# Fitting a minibinder to a helical face of a Paenibacillus ATPase

The binder covers a helical surface of a Paenibacillus ATPase, where nonpolar side chains lie among polar and charged ones. The target sequence may be just one domain of the protein. The binder has 78 residues and meets this surface mainly through its first two helices.

Target sequence: MTKQEIVNRLLSLPKEIAVAEESLLQASMQLVSAKEVLQQKEDDLLLGNKIDGKNAEIRAAQMRQNTVSEREILTDNELNLRNEAARLGKCRDELRALQAVSSLLKGDVA

Starting binder: MSESERERFRLGFRVFAELYAGVEDPDLRAKIRLAWQIAVREGSPADFLAYARERAGVSDEELAELERLAEEYYEARR

This is the structural model for those sequences.
């Protein structure tokens, strides 16, 4: 990577970090919504007497069976949140690395 | 984000989740999810069905069925 490439990347990274921060916020809101949707489905099943197994173990299995799609959405959003956090971390790590390289290059001149 | 924008996001997500749960075809489920992701990125989550045909490959017939299911969801929740 040339000095000009380092300069250009340092100038572009703050905007990319801001975009990644916004994406992380949206991923967090989607996760909250996915939890709310699952809870609403569980409440509807209980209030509608759809969970009638003879013991707690069987009732838990019934709940899992009747909430497959809602749990898929929740799991996908949990993974997406982790991915967005990792993406943001990579941008911040790159910024720190390029700042360190810039300091090293300035020191070579001095 | 404003409280109004958060409420629209919540309502859009509920419709998305209901459609996703109500459709069994895995290809259509994937298209619904893609349309939702695009709509959130574009800042229009309540209108995600508009992205379904244009950006996610949902046919006119599939879109009509999704819109019918969405209306059915709103009727059930009155």
């Amino acid at each position: 990577m040339t000095k000009q490439e380092i300069v250009n990347r340092l100038l572009s990274l703050p905007k990319e970090i801001a975009v990644a921060e916004e994406s992380l916020l949206q991923a967090s809101m989607q996760l909250v919504s996915a939890k709310e949707v699952l809870q609403q489905k569980e409440d509807d099943l209980l209030l509608g007497n759809k969970i009638d197994g003879k013991n707690a173990e069987i009732r838990a299995a019934q709940m899992r069976q009747n909430t497959v799609s809602e749990r898929e959405i929740l799991t996908d959003n949990e993974l997406n949140l982790r991915n967005e956090a990792a993406r943001l971390g990579k941008c911040r790590d790159e910024l720190r690395a390029l700042q360190a390289v810039s300091s090293l290059l300035k020191g070579d001149v001095a | 984000m404003s409280e109004s924008e958060r409420e629209r996001f919540r309502l859009g997500f509920r419709v998305f989740a209901e459609l996703y749960a109500g459709v069994e075809d895995p290809d259509l489920r994937a298209k619904i999810r893609l349309a939702w992701q695009i709509a959130v990125r574009e800042g229009s989550p309540a209108d995600f069905l508009a992205y379904a045909r244009e950006r996610a490959g949902v046919s006119d017939e599939e879109l009509a069925e999704l819109e019918r299911l969405a209306e059915e969801y709103y009727e059930a929740r009155r």

All structures and binding changes here are computed by a structure prediction model, not measured. Each variant is made from, and compared with, the best design so far, called the template.

## The central patch and its flanks

In the model, do F13M, Y20L and V40A tighten or loosen the complex?

Result: They loosen it greatly. In the starting binder's first helix, F13 lies across target Q30, S33, A34, V37 and I73, while Y20 rests on I73. V40, in the second helix, meets target Q26. Trimming all three could leave too little packing, but the variant has no reliable pose to check this against. The starting design remains the template.

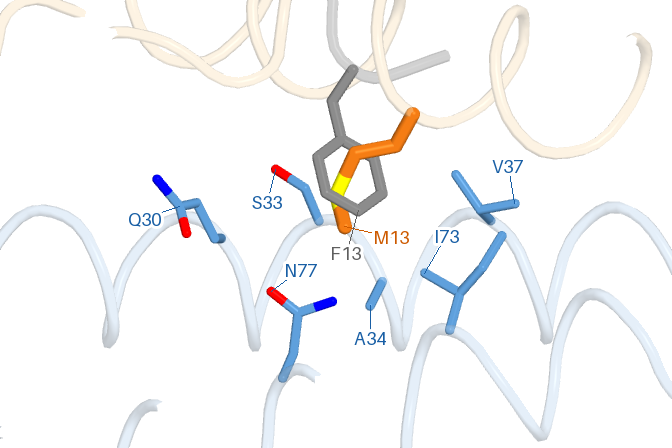
F13M beside target Q30, S33, A34, V37 and I73, with the old side chain gray, the new one orange and target residues blue. Dashes in these pictures mark polar contacts in a single prediction; only those that persist from model to model count as bonds in the text.

Does R33K give better predicted affinity than the template has?

Result: Yes, far better. Binder R33, in the second helix, forms a salt bridge with target D76. Lysine keeps it and also pairs with E72, while binder Y20 gains packing against E72. The shorter side chain probably places its charge better between these acids. This variant becomes the template.

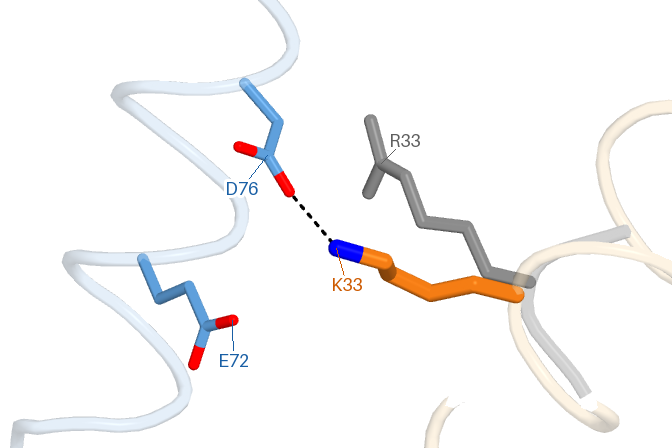
R33K with target E72 and D76.

Would ordering R10K be expected to give me a better binder?

Result: No, an equivalent one. In this template, R10 of the first helix only grazes target S33 and E36, and lysine grazes just S33. Little contact is at stake, which may explain the tie. The template keeps R10.

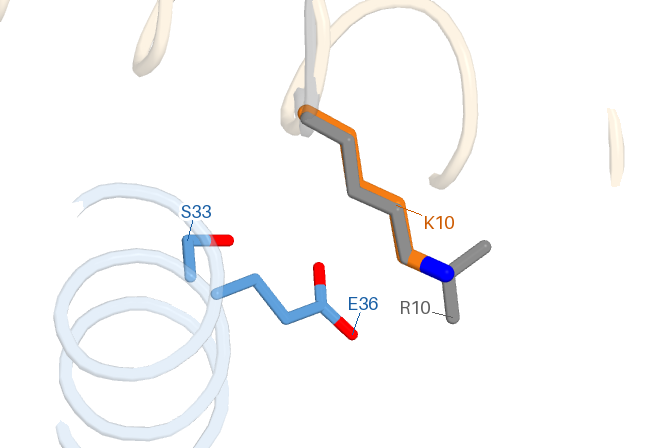
R10K with target S33 and E36.

Is the variant with F9L, R14Q and Y20L predicted to bind better or worse?

Result: Much worse, and it is set aside. Binder F9 lies against target M29 and Q30, R14 brushes E36 and V37, and Y20 hydrogen-bonds to E72 while resting on E72 and I73. The substitutions remove two rings and a charge from the first helix. With no dependable pose, the loss cannot be traced to any one of them.

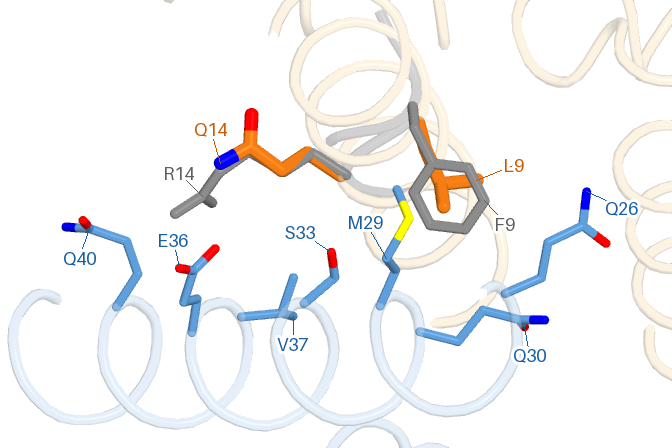
F9L and R14Q laid onto the template's pose, near target M29, Q30, E36 and V37.

Weaker or stronger in the prediction: the binder with R6Q, F13L and A21M?

Result: Far weaker, so the template stays. Binder R6 only skims target M29, and A21 skims S69 and E70, whereas F13 covers the central patch around A34 and V37. Branched leucine may fit that patch poorly, or methionine may crowd position 21. The model cannot place the variant reliably, leaving both possibilities open.

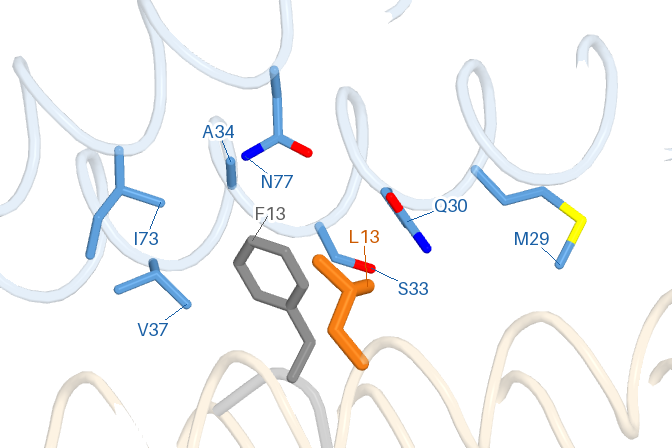
F13L among target Q30, S33, A34, V37 and I73.

Do F13M and Y20L tighten or loosen the modelled complex?

Result: They tighten it, and this variant becomes the template. Binder M13 keeps phenylalanine's contacts with target S33, A34, V37 and I73 but loses Q30. L20 stays on I73 and gives up tyrosine's hold on E72. Nearby, binder F9 gains packing on S33 and R10 on E36 and V37, while A17 leaves V37 and R29 loses a hydrogen bond to S69.

Flexible methionine and compact leucine may let the helix settle differently. The same pair fared badly in the first variant, which also had V40A and lacked K33, so its effect appears to depend on context.

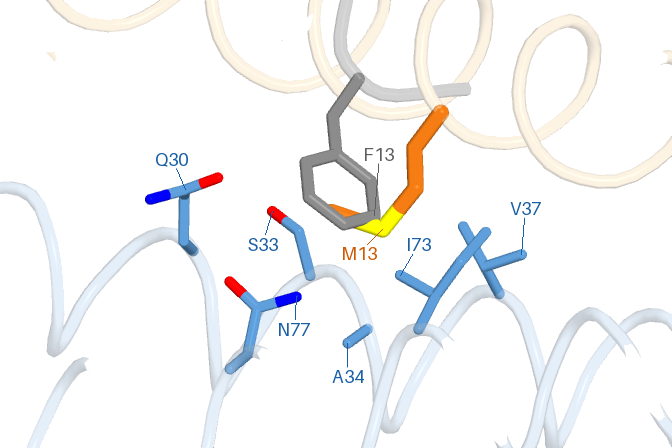
F13M against target Q30, S33, A34, V37 and I73.

## Around target S69, E72 and I73

Does F16L improve on the template's predicted affinity?

Result: No, affinity is about equal. Phenylalanine and leucine at this first-helix position both rest on target I73, suggesting that a nonpolar contact is enough without a ring. F16 is retained.

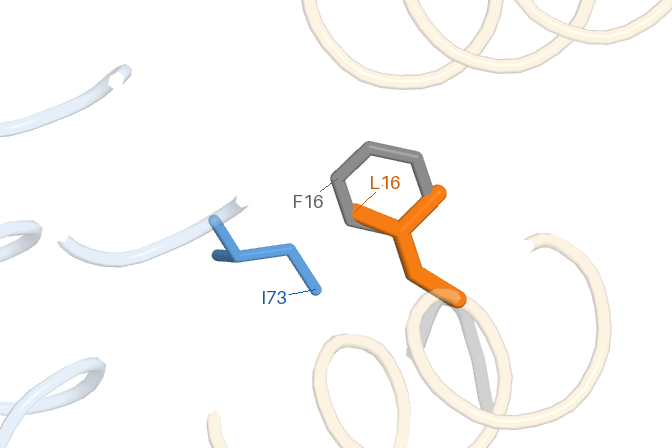
F16L with target I73.

Would ordering A21S get me a better binder, according to the model?

Result: No, a comparable one. Binder A21 lies just within reach of target S69, and the serine variant makes a backbone hydrogen bond to it. A bond at this edge may gain little over bonding to water. The template keeps A21.

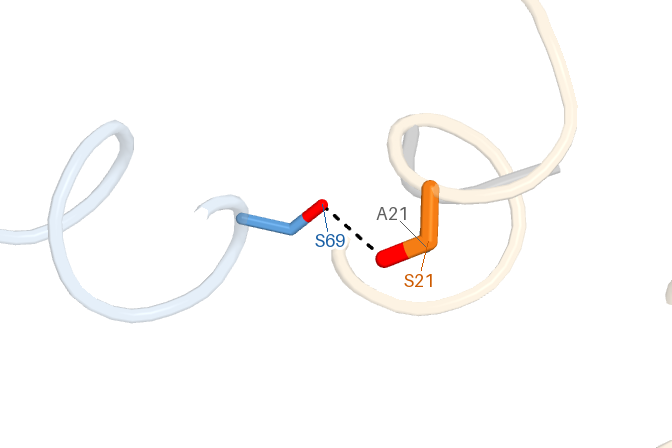
A21S with target S69.

Would the variant with R10K and K33D be expected to bind better or worse?

Result: Much worse, and neither substitution is kept. Binder R10 now lies on target E36 and V37 and forms a salt bridge with E36, while K33 pairs with E72 and D76. Aspartate would face those acids with a like charge. Repulsion is the likely cause, although no trustworthy pose emerges and R10K may contribute.

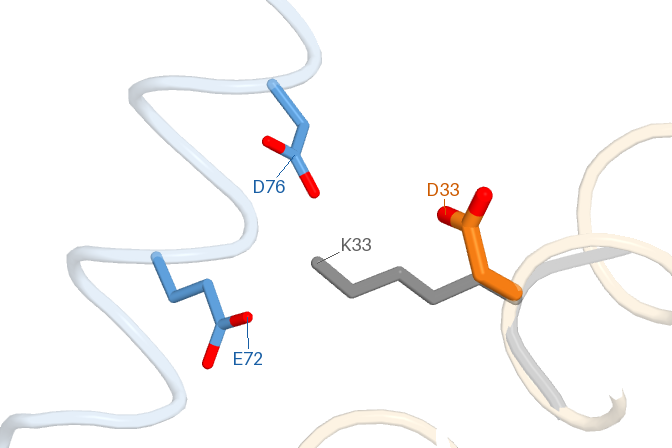
K33D laid onto the template's pose, beside target E72 and D76.

Weaker or stronger, as computed: the binder with R14A, E18S and L20M?

Result: Far weaker, leaving the template unchanged. Binder R14 rests on target V37 and L20 on I73, while E18 forms a salt bridge with K41 despite lying near the like-charged E70. Alanine and serine would probably fall short of V37 and K41, but the variant's placement is too uncertain to confirm this.

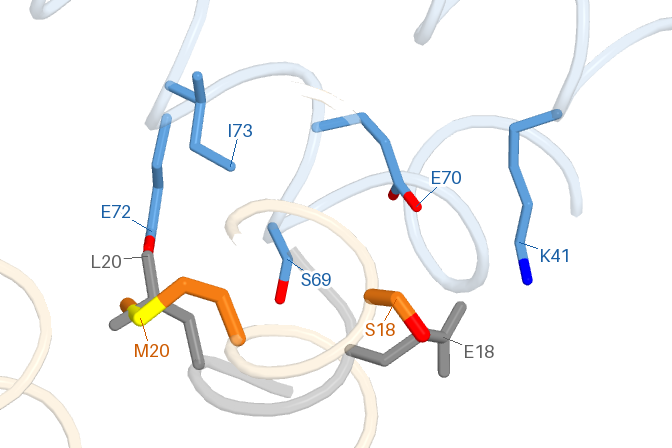
L20M and E18S near target K41, E70, E72 and I73.

## The rim of the interface

In the model, do M1P, R29Y and W36Y tighten or loosen the complex?

Result: They loosen it sharply, and the template stands. In the binder's opening loop, proline contacts target M29 as methionine does. In the second helix, Y29 replaces arginine's salt bridge to E72 with a hydrogen bond. Y36 loses tryptophan's hydrogen bond to Q30 and only brushes I73 and N77.

Elsewhere, binder R10 gains target S33 and M13 gains Q30, but R14 leaves V37, L20 leaves I73, and R77 in the fourth helix loses its salt bridge to D44. Such scattered changes suggest that the whole binder shifts.

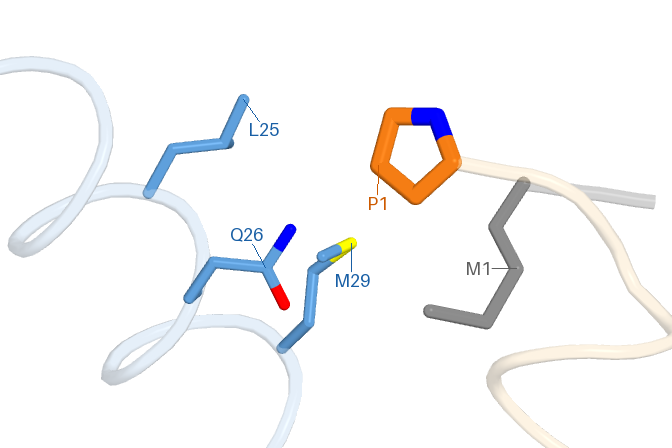
M1P beside target L25, Q26 and M29.

Do R14L and R29N give better predicted affinity than the template has?

Result: No, far poorer, and both are dropped. Leucine could in principle replace binder R14's packing on target V37, but short, neutral asparagine cannot reproduce R29's salt bridge to E72. That makes R29N a plausible cause, though it is not tested alone and the variant has no convincing pose.

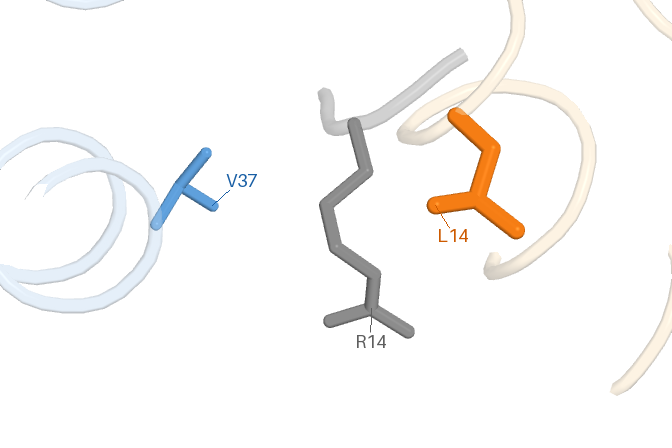
R14L laid onto the template's pose, next to target V37.

Would ordering F16H, E18L and A21I together give me a better predicted binder?

Result: No, a much worse one, so the template is kept. Histidine brings polarity to binder F16's contact with target I73. Leucine removes the charge that E18 offers K41, and isoleucine adds bulk near S69. Any of these could hurt, and the model finds no clear arrangement that would tell them apart.

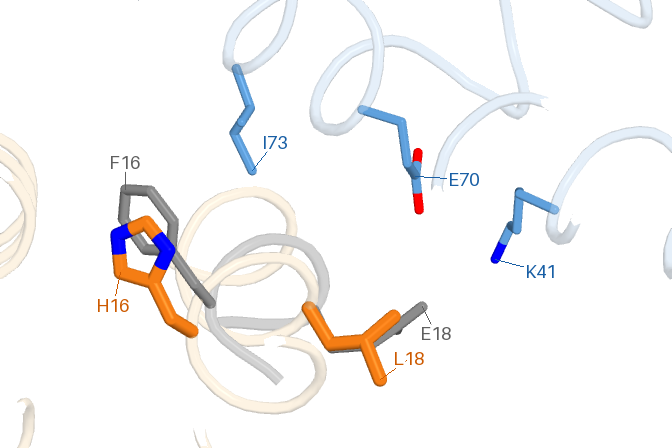
E18L and F16H laid onto the template's pose, near target K41, E70 and I73.

Is the variant with F9Y, A17E and A21V predicted to bind better or worse?

Result: Far worse, and it goes no further. Binder F9 contacts target Q30 and S33, and A21 skims S69. A17 sits against E70 and makes a backbone hydrogen bond to S69. Glutamate there could both crowd and repel E70, although the uncertain pose and the accompanying substitutions leave this unproven.

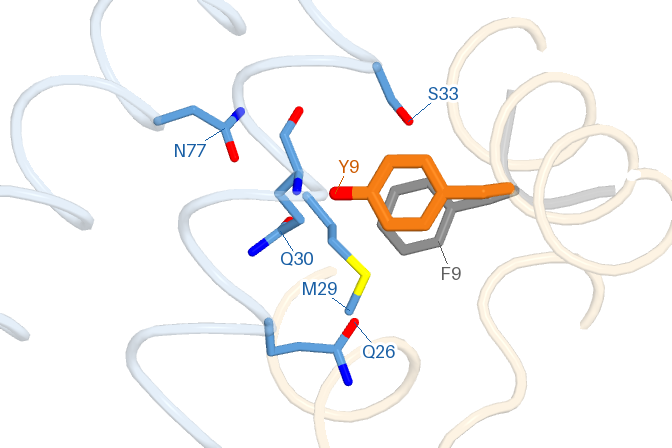
F9Y laid onto the template's pose, near target M29, Q30 and S33.

## The face between target Q30 and E70

Weaker or stronger in the model: the binder with A17W?

Result: Much weaker, so A17 stays. Alanine lets the first helix lie close to target S69 and E70. No reliable pose is found with tryptophan, and since this is the only substitution, the simplest inference is that its large ring system does not fit.

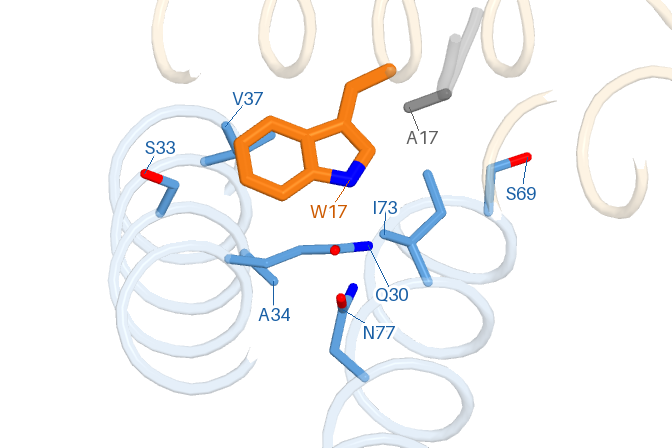
A17W with target V37, S69, I73 and their neighbors.

Do M13L and K33H tighten or loosen the predicted complex?

Result: They loosen it greatly, and neither is adopted. Binder M13 spans target S33, A34, V37 and I73, and leucine may follow that surface less well. Histidine is shorter than K33 and mostly uncharged at neutral pH, so it is a poor partner for E72 and D76. The variant cannot be placed with confidence, and either change could be responsible.

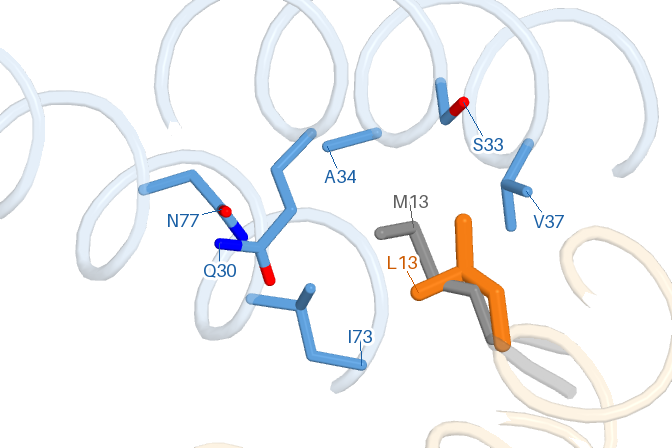
M13L laid onto the template's pose, among target S33, A34, V37 and I73.

Do E18Q, A21V and R29Q improve the computed affinity?

Result: No, it is far poorer, and the template holds. The glutamines remove the charges that pair binder E18 with target K41 and binder R29 with E72, while valine adds bulk beside S69. Easing repulsion from E70 apparently does not compensate, though there is no dependable pose to inspect.

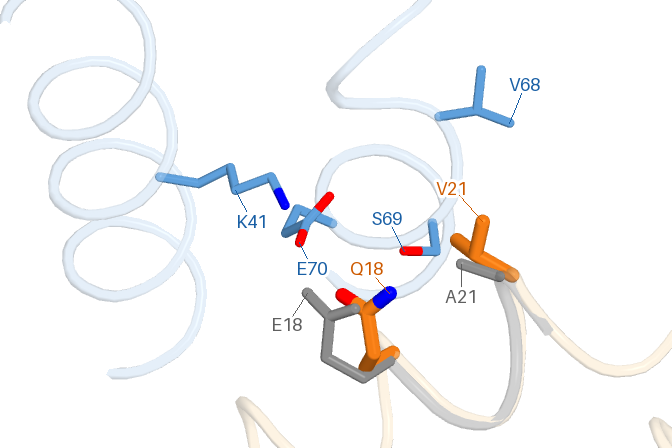
E18Q and A21V laid onto the template's pose, near target K41, S69 and E70.

Would ordering F9L, R10K and R14Q together be expected to give me a better binder?

Result: Yes, a better one, and all three are carried forward. Binder L9 keeps phenylalanine's contacts with target Q30 and S33, and Q14 keeps arginine's contact with V37. K10 gives up the salt bridge to E36 and only skims S33, V37 and Q40. These contacts do not explain the gain. F9L and R14Q fared badly earlier in a variant with F13 and R10, so again the neighbors seem to matter.

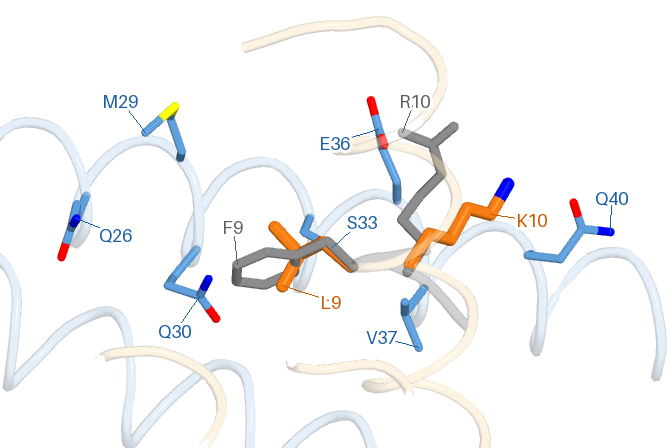
F9L and R10K near target Q30, S33, E36, V37 and Q40.

## The whole interface

The best design overall carries F9L, R10K, F13M, R14Q, Y20L and R33K. It is predicted to bind far better than the starting design, with a confidently modelled interface.

Final binder: MSESERERLKLGMQVFAELLAGVEDPDLRAKIKLAWQIAVREGSPADFLAYARERAGVSDEELAELERLAEEYYEARR

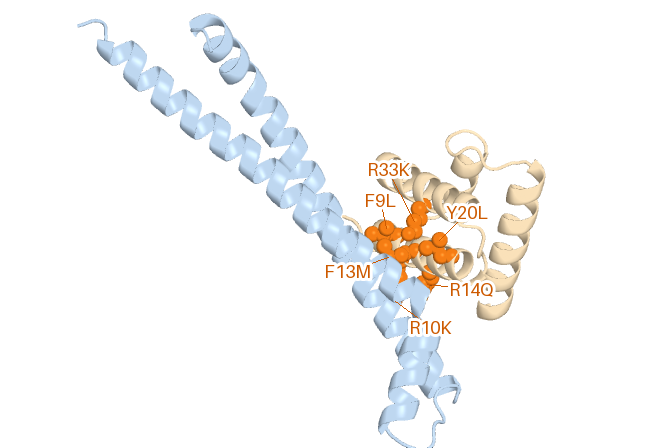
The final complex, with the target pale blue, the binder pale orange and side chains that differ from the start shown as orange spheres.

What does this target want from a binder?

The predictions favor nonpolar cover from the first helix. Binder M13 spans target Q30, S33, A34, V37 and I73, with L9 on Q30 and S33 and the uncharged Q14 on V37. F16 and L20 rest on I73, and leucine serves about as well at 16. Position 17 favors a small residue against S69 and E70, and position 21 accepts alanine or serine.

Around this patch, the predictions favor complementary charges. Lysine at binder position 33, facing target E72 and D76, is the clearest gain from a single substitution. R29 also pairs with E72, and E18 with K41. A salt bridge to E36 appears dispensable.

The predictions argue against bulk at 17. They also disfavor an acid or histidine at 33, loss of charge at 18 or 29, leucine at 13 and large side chains at 21, although these are seen only alongside other substitutions. Because the same substitutions can fare differently with different neighbors, each is best judged in the design that will carry it.